Q: The target is a DUF4258 domain-containing protein.

Target sequence: MAIVERIKGSLKIIIWRRHARREAEDENISESMLEDALRKEFVLVEHYPQDPYGEGALVIVFIDGKPVHMVLSPRESLCYLVTVYVPDPARWDPTFTRRKRK

Starting minibinder: NSSHSRLDKKIVISAFREVAKQFGMASDIEDDVIEAIRDDDNLKRFRDLRYLFESVLDDHPEFSDNPGASVSFINAFLDKLEEKIEEAAAQ

Predicted starting complex, target first:
Amino acid sequence: MAIVERIKGSLKIIIWRRHARREAEDENISESMLEDALRKEFVLVEHYPQDPYGEGALVIVFIDGKPVHMVLSPRESLCYLVTVYVPDPARWDPTFTRRKRK
Amino acid sequence: NSSHSRLDKKIVISAFREVAKQFGMASDIEDDVIEAIRDDDNLKRFRDLRYLFESVLDDHPEFSDNPGASVSFINAFLDKLEEKIEEAAAQ
């Protein structure tokens, strides 16, 4: 099963890593709004199949027009939310889905 | 907007050195990151640290050619930093 479908199937229970909660707080991002956005629609940005702490994926959602990146680690019926941040426009293209080349 | 207090650089550097050791980071990369932390007078949010690390690590092929390594390191560092901040607050 493709990583996107595995993520979609894992979003019933979302478990936040501790620094991800601080990151959301720093940016005034509502945890419930972000979880709702994830369950409605996200775009896969990168796939990390060999993370030491398990398979990971970088996804993007938009909260009130703001681009929000998250690293997710799906585990069948639950998903770890590893990090939440506003991507750096100096490092990402205007859609925030491709890294700029140096 | 300066609604956030500056992060304690001693705690930031302590968390960074610990994770850099765990990851076996090359000493030249470690030195570049520490120099960048010391030179930045406006580290308030974890996003500021993420942007700093992205900028420094992107100059090193070990990370620029392997974005997953950069993501993994930064996430491990921020998790350690939050742990140390919480520990300091509890004392």

All structures and binding effects here are computed rather than measured, and could be mistaken.

Suppose P67->E is introduced into the binder. What happens to its binding?

A: It probably weakens. Binder P67, in helix 5, rests against target R99. Glutamate keeps that contact but brings a negative charge close to target E46. An acid beside an arginine can look attractive, yet repulsion from the neighboring acid seems to outweigh any benefit. The starting design remains the baseline.

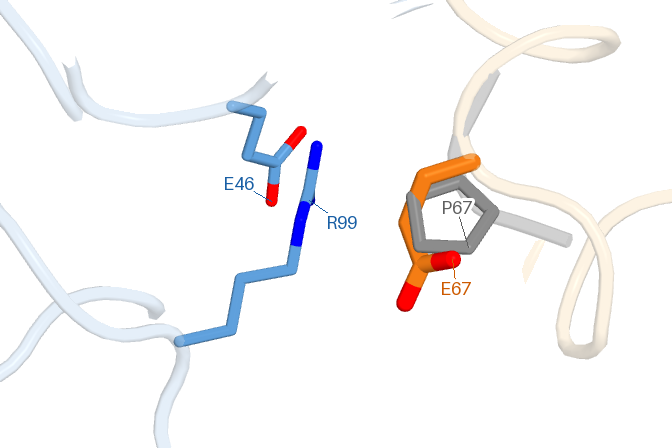
P67->E with target E46 and R99, showing the old side chain in gray, the new one in orange and target residues in blue. Dashes in these pictures mark polar contacts in a single prediction; the description keeps to bonds found in a majority of the models.

Q: Does R50->K raise, lower or preserve binding to the target?

A: It is predicted to lower it. From helix 3, binder R50 forms a salt bridge with target E23, hydrogen-bonds to T83 and lies against Y85. Lysine retains only the Y85 contact. Elsewhere, binder Q22 gains a hydrogen bond to target Y53, while binder S55 loses its bond to target R91. Since the charge is unchanged, the likely explanation is that this site needs arginine's longer reach and its branched tip, which can bond in several directions. R50 stays.

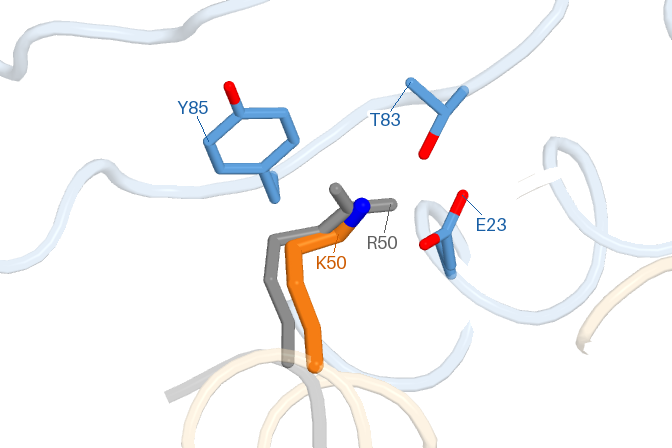
R50->K with target E23, T83 and Y85.

Q: If we introduce R45->T/E54->V/D79->V, should we expect the binder to improve?

A: No, expect a steep decline. In the baseline, binder R45 sits in a loop, touching target D26 and pairing with E27. Binder E54, in helix 3, lies near the like-charged target D88, and binder D79, in helix 5, hydrogen-bonds to target H19. The edited design cannot be placed reliably on the target, so its contacts are unknown. Losing polar partners may outweigh any relief from repulsion, but no single edit can be blamed. None is kept.

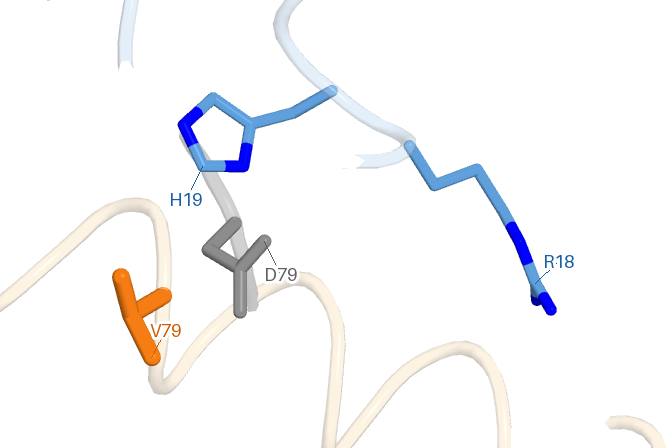
D79->V with target R18 and H19.

Q: True or false: S55->G strengthens binding to the target.

A: False; predicted binding is essentially unchanged. Binder S55, in helix 3, hydrogen-bonds to target R91. Glycine has no hydroxyl and only grazes target R91 and K102. That suggests the bond contributes little, as often happens when water can stand in for a polar partner. The baseline keeps serine.

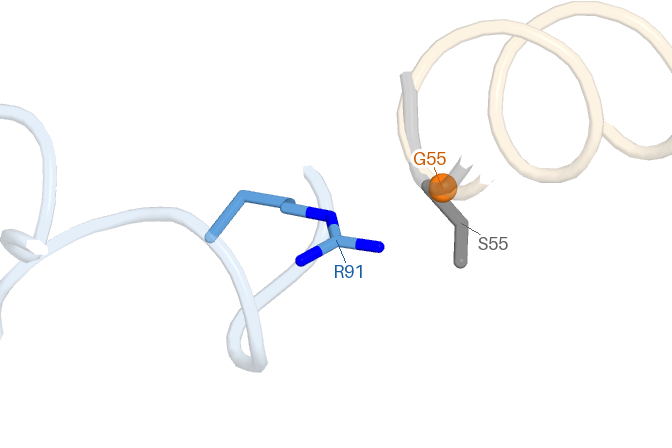
S55->G with target R91.

Q: Consider the claim that F46->H/S55->K/D79->N impairs recognition of the target. Is it true?

A: True, recognition is expected to suffer badly. Binder F46, in helix 3, nestles against target H19, R22 and E23 and makes a backbone hydrogen bond to D26. The smaller, more polar histidine keeps only the E23 contact. Binder K55 merely brushes target R91, and binder N79 skims target R17 and H19, so the hydrogen bonds at both positions disappear too. Poorer packing along the target helix is a plausible cause, though the effects of the edits cannot be separated. The baseline stands.

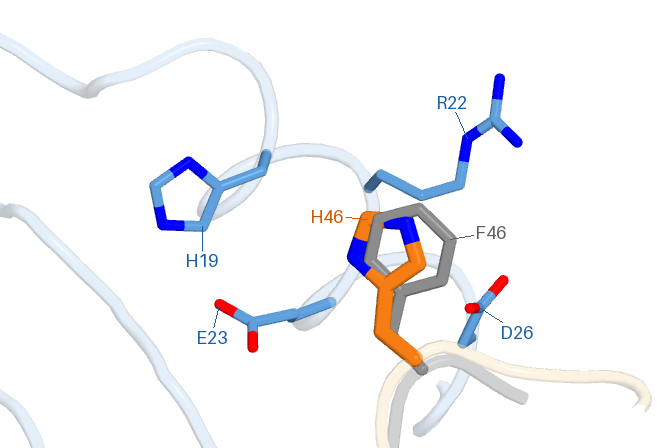
F46->H with target H19, R22, E23 and D26.

Q: Is binding preserved in the D58->A/D79->E/E82->Q design?

A: Preserved and improved, according to the prediction. Binder D79 reaches only target H19. The longer glutamate still hydrogen-bonds to that histidine, but also lies along target R17 and R18, forms a salt bridge with R17 and hydrogen-bonds to the backbone of R18 and H19. These residues begin a helix, where exposed backbone NH groups generally welcome a carboxylate.

Nearby in helix 5, binder Q82 keeps the packing of E82 against target R18, H19 and R22, with a hydrogen bond to R22 replacing the salt bridge. In helix 3, binder A58 gives up salt bridges with target R91 and K102. The extra reach of E79 is an appealing explanation, but the gain belongs to the set. All three edits enter the baseline.

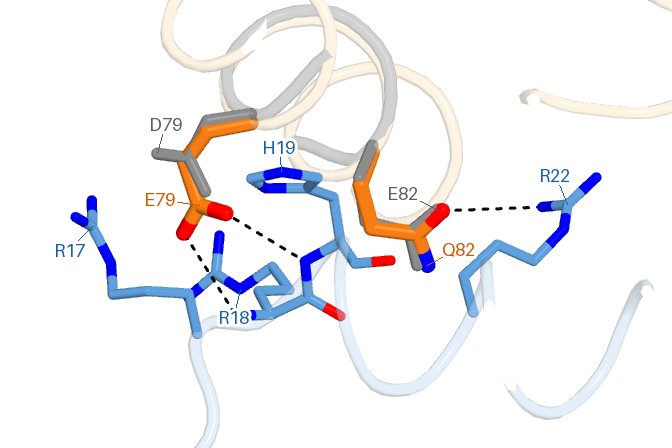
D79->E/E82->Q with target R17, R18, H19 and R22.

Q: Suppose K10->D is added to that baseline. What happens to binding?

A: Probably very little. Binder position 10 is in helix 1, and neither lysine nor aspartate makes a lasting contact with the target, which is presumably why even a charge reversal is tolerated. The edit is not carried forward.

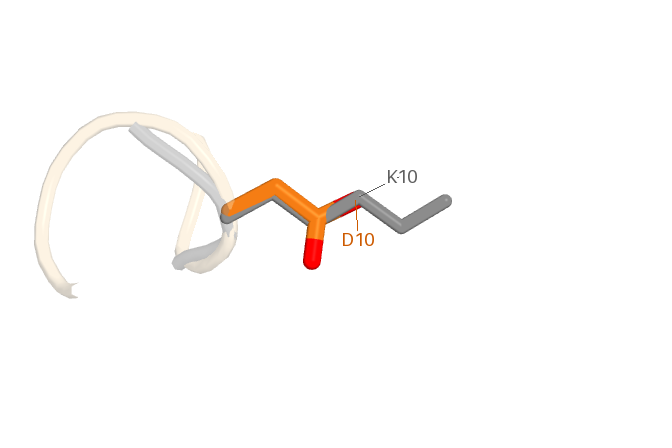
K10->D, with no target residue near enough to be drawn.

Q: Would S2->A raise, lower or preserve binding?

A: It should preserve it, by the prediction. Binder S2 is in a loop at the start of the chain and has no consistent target partner. Alanine has none either, so removing the hydroxyl appears to cost the interface nothing. S2 remains.

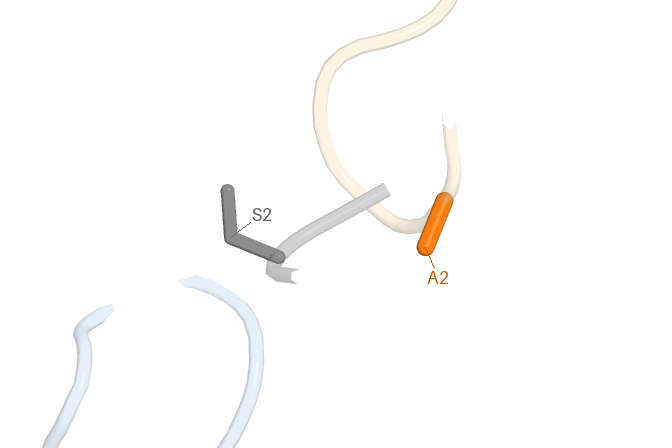
S2->A, with the old binder superimposed on the new pose and no target residue close enough to show.

Q: If we introduce D59->Q, should we expect an improvement?

A: No, expect no meaningful change. Binder D59, in helix 3, forms a salt bridge with target K102 in the starting design, but in the current baseline it hardly reaches that lysine. Glutamine makes no persistent target contact, and there is apparently little left to lose here. The baseline keeps D59.

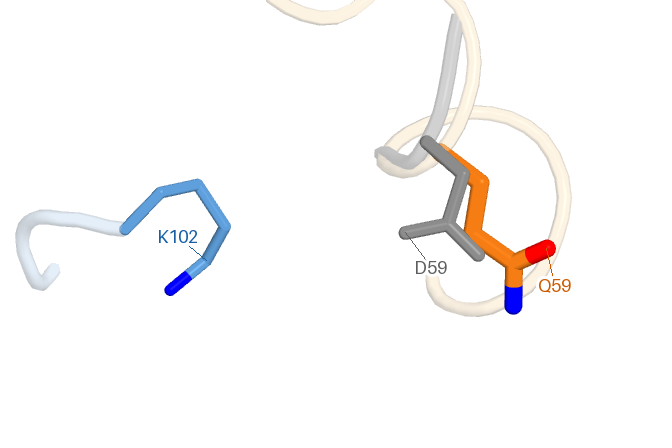
D59->Q with target K102.

Q: True or false: R47->N strengthens binding.

A: False; computed binding stays about level. Binder R47, in helix 3, touches target E27 and V86 and forms a salt bridge with E27. Asparagine loses the bridge and instead hydrogen-bonds to the backbone of target V86. The new bond may compensate, or the bridge may matter little, since binder R45 also pairs with target E27 in the baseline. R47 is retained.

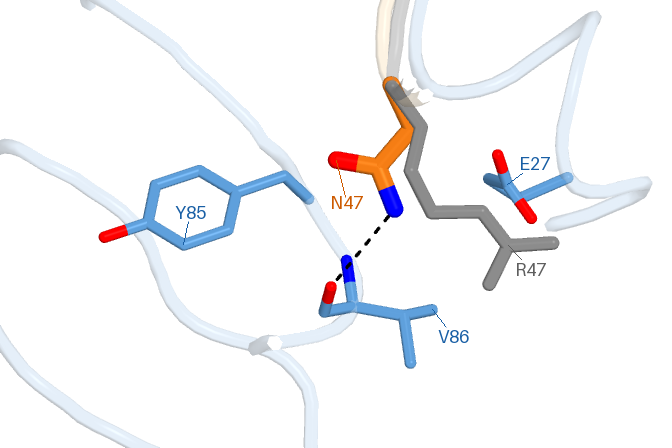
R47->N with target E27, Y85 and V86.

Q: Is it true that L78->N would impair recognition of the target?

A: True, the predicted impairment is large. Binder L78, in helix 5, presses against target H19, the histidine that binder F46, E79 and Q82 also contact. With asparagine, no dependable bound arrangement emerges. Asparagine is not far from leucine in size, but its amide is costly to bury without hydrogen-bond partners, so the position probably needs a nonpolar surface. Leucine stays.

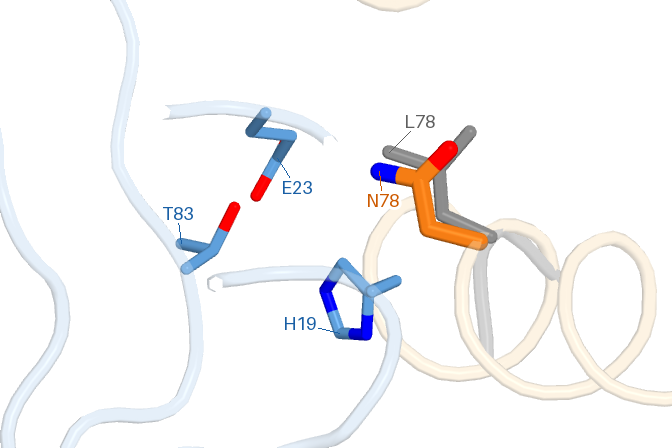
L78->N, laid onto the earlier design's pose, with target H19, E23 and T83.

Q: Is binding preserved when the binder carries V71->Q?

A: Yes, and it is predicted to improve. Binder V71, in helix 5, contacts target Y48. Glutamine keeps that contact, extends to the target's own V71 and hydrogen-bonds to target Y85. Its longer, flexible side chain seems to suit a site that offers both nonpolar surface and a polar partner. This edit comes alone, so it earns the credit, and Q71 joins the baseline.

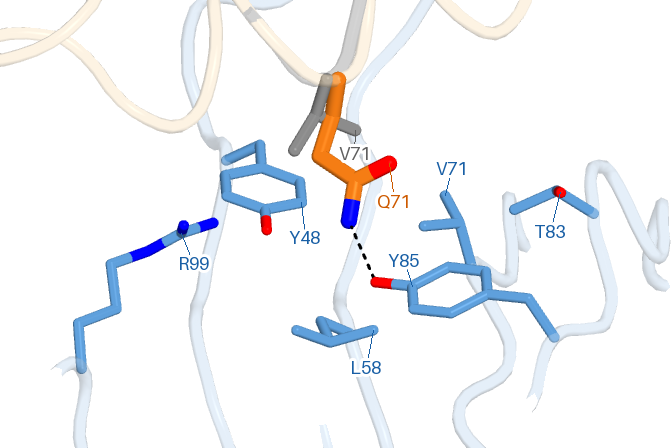
Binder V71->Q with target Y48, L58, V71, T83, Y85 and R99.

Q: Suppose the binder receives Y51->E/A76->L/L78->S. What happens?

A: Binding probably weakens sharply. Binder Y51, in helix 3, hydrogen-bonds to the backbone of target V86 and P87 and leans on P87 and D88. In helix 5, binder A76 has no regular target contact, while L78 meets target H19. The new design's placement is too uncertain to show what replaces these contacts. Glutamate removes the aromatic ring and could repel target D88, and serine, like asparagine before it, takes away leucine's nonpolar surface. Either could hurt, and an effect of binder L76 cannot be excluded. The set is discarded.

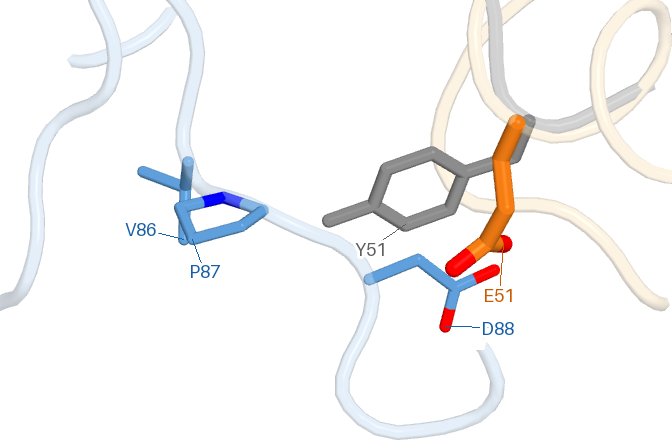
Y51->E, laid onto the earlier design's pose, with target V86, P87 and D88.

Q: Does Q71->F in the binder raise, lower or preserve binding?

A: It lowers predicted binding greatly. Phenylalanine still meets target Y48, but loses glutamine's contact with target V71 and its hydrogen bond to Y85. Valine also lacks those interactions, and both nonpolar residues fare worse than glutamine. The rigid ring may be hard to accommodate as well, though the contacts alone do not explain the size of the drop. Q71 stays.

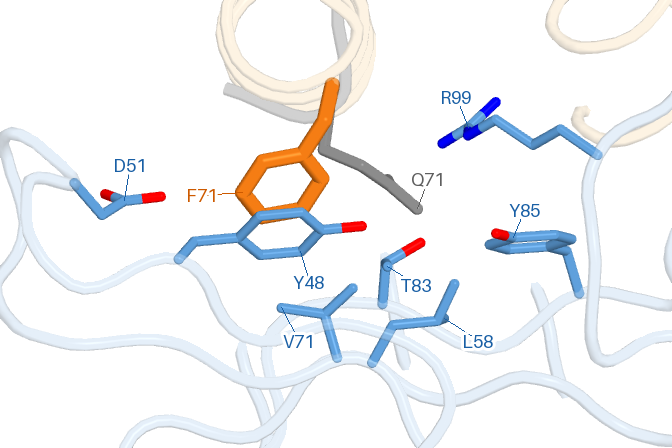
Binder Q71->F with target Y48, D51, L58, V71, T83, Y85 and R99.

Q: With R45->K, should we expect a better binder?

A: No, expect much the same binding. In this binder loop, lysine keeps arginine's contact with target D26 but loses the salt bridge to E27, which therefore seems dispensable. The same swap is unfavorable at binder position 50, so whether lysine can replace arginine appears to depend on what the arginine is doing. The baseline keeps R45.

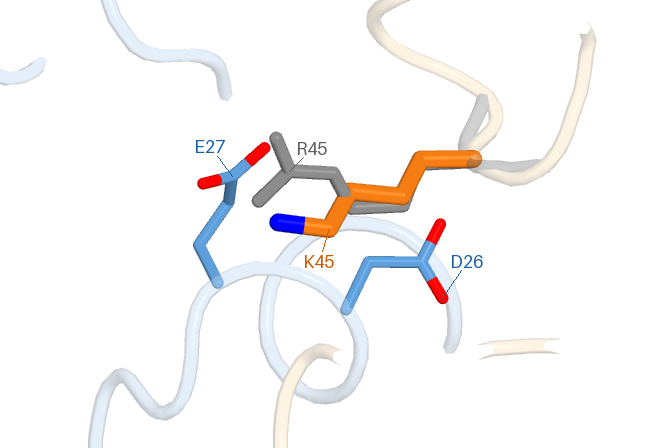
R45->K with target D26 and E27.

Q: True or false: P67->A/L78->S/E79->Q strengthens binding.

A: False; modelled binding gets far weaker. All three positions are in binder helix 5. In the baseline, P67 touches target R99, L78 sits against target H19, and E79 hydrogen-bonds to target H19 and the backbone of R18 and H19. The edited design yields no trustworthy complex to compare. Every design that puts a polar residue in place of L78 fares much worse, which makes serine a reasonable suspect, but losing the proline or the charge on E79 may also contribute. None of these edits is adopted.

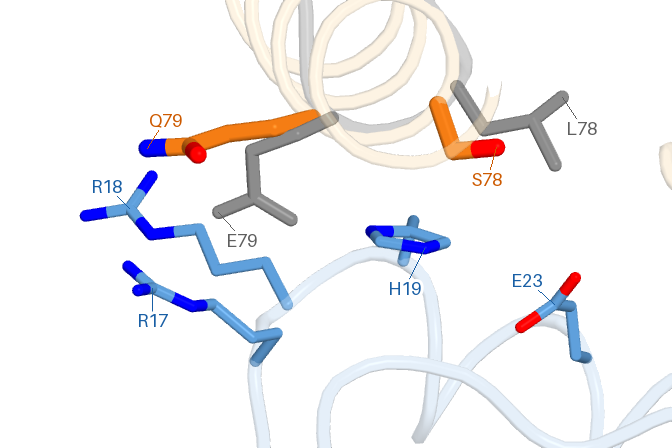
L78->S/E79->Q, laid onto the earlier design's pose, with target R17, R18, H19 and E23.

Q: Which design is best overall?

A: The baseline carrying D58->A/V71->Q/D79->E/E82->Q. It is predicted to bind far better than the starting design, and its interface is modelled with confidence.

Its sequence: NSSHSRLDKKIVISAFREVAKQFGMASDIEDDVIEAIRDDDNLKRFRDLRYLFESVLADHPEFSDNPGASQSFINAFLEKLQEKIEEAAAQ

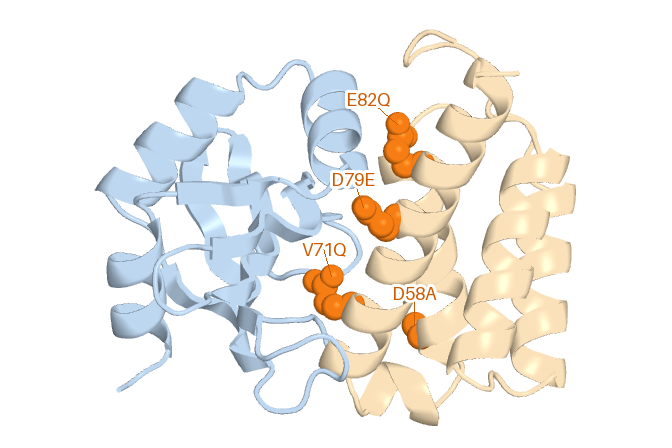
The whole final complex, with the target in pale blue, the binder in pale orange and the side chains that differ from the start as orange spheres.

Q: What does this target want from a binder?

A: The predictions favor nonpolar packing around target H19, bordered by well-placed hydrogen bonds, with binder helices 3 and 5 carrying most of the interface. Single edits give the clearest evidence. They favor leucine at binder position 78 against target H19, arginine at 50 to reach target E23, T83 and Y85, and glutamine at 71 to touch target Y48 and V71 while bonding to Y85.

The favored design also has binder E79 at the start of the target helix, Q82 beside target R22, a small residue at 58, and the aromatic F46 and Y51, which meet the target helix and the V86 to D88 loop respectively. Support for these comes from combined edits, so their individual importance is less certain. Binder positions 2, 10, 45, 47, 55 and 59 each tolerate the single edit tried there, sometimes despite losing a salt bridge or hydrogen bond.

The predictions argue against a polar residue at binder position 78, lysine at 50, a bulky aromatic at 71 and an acid at 67 near target E46. On the whole, they favor side chains whose length and shape fit the site, and a matching charge alone is not enough.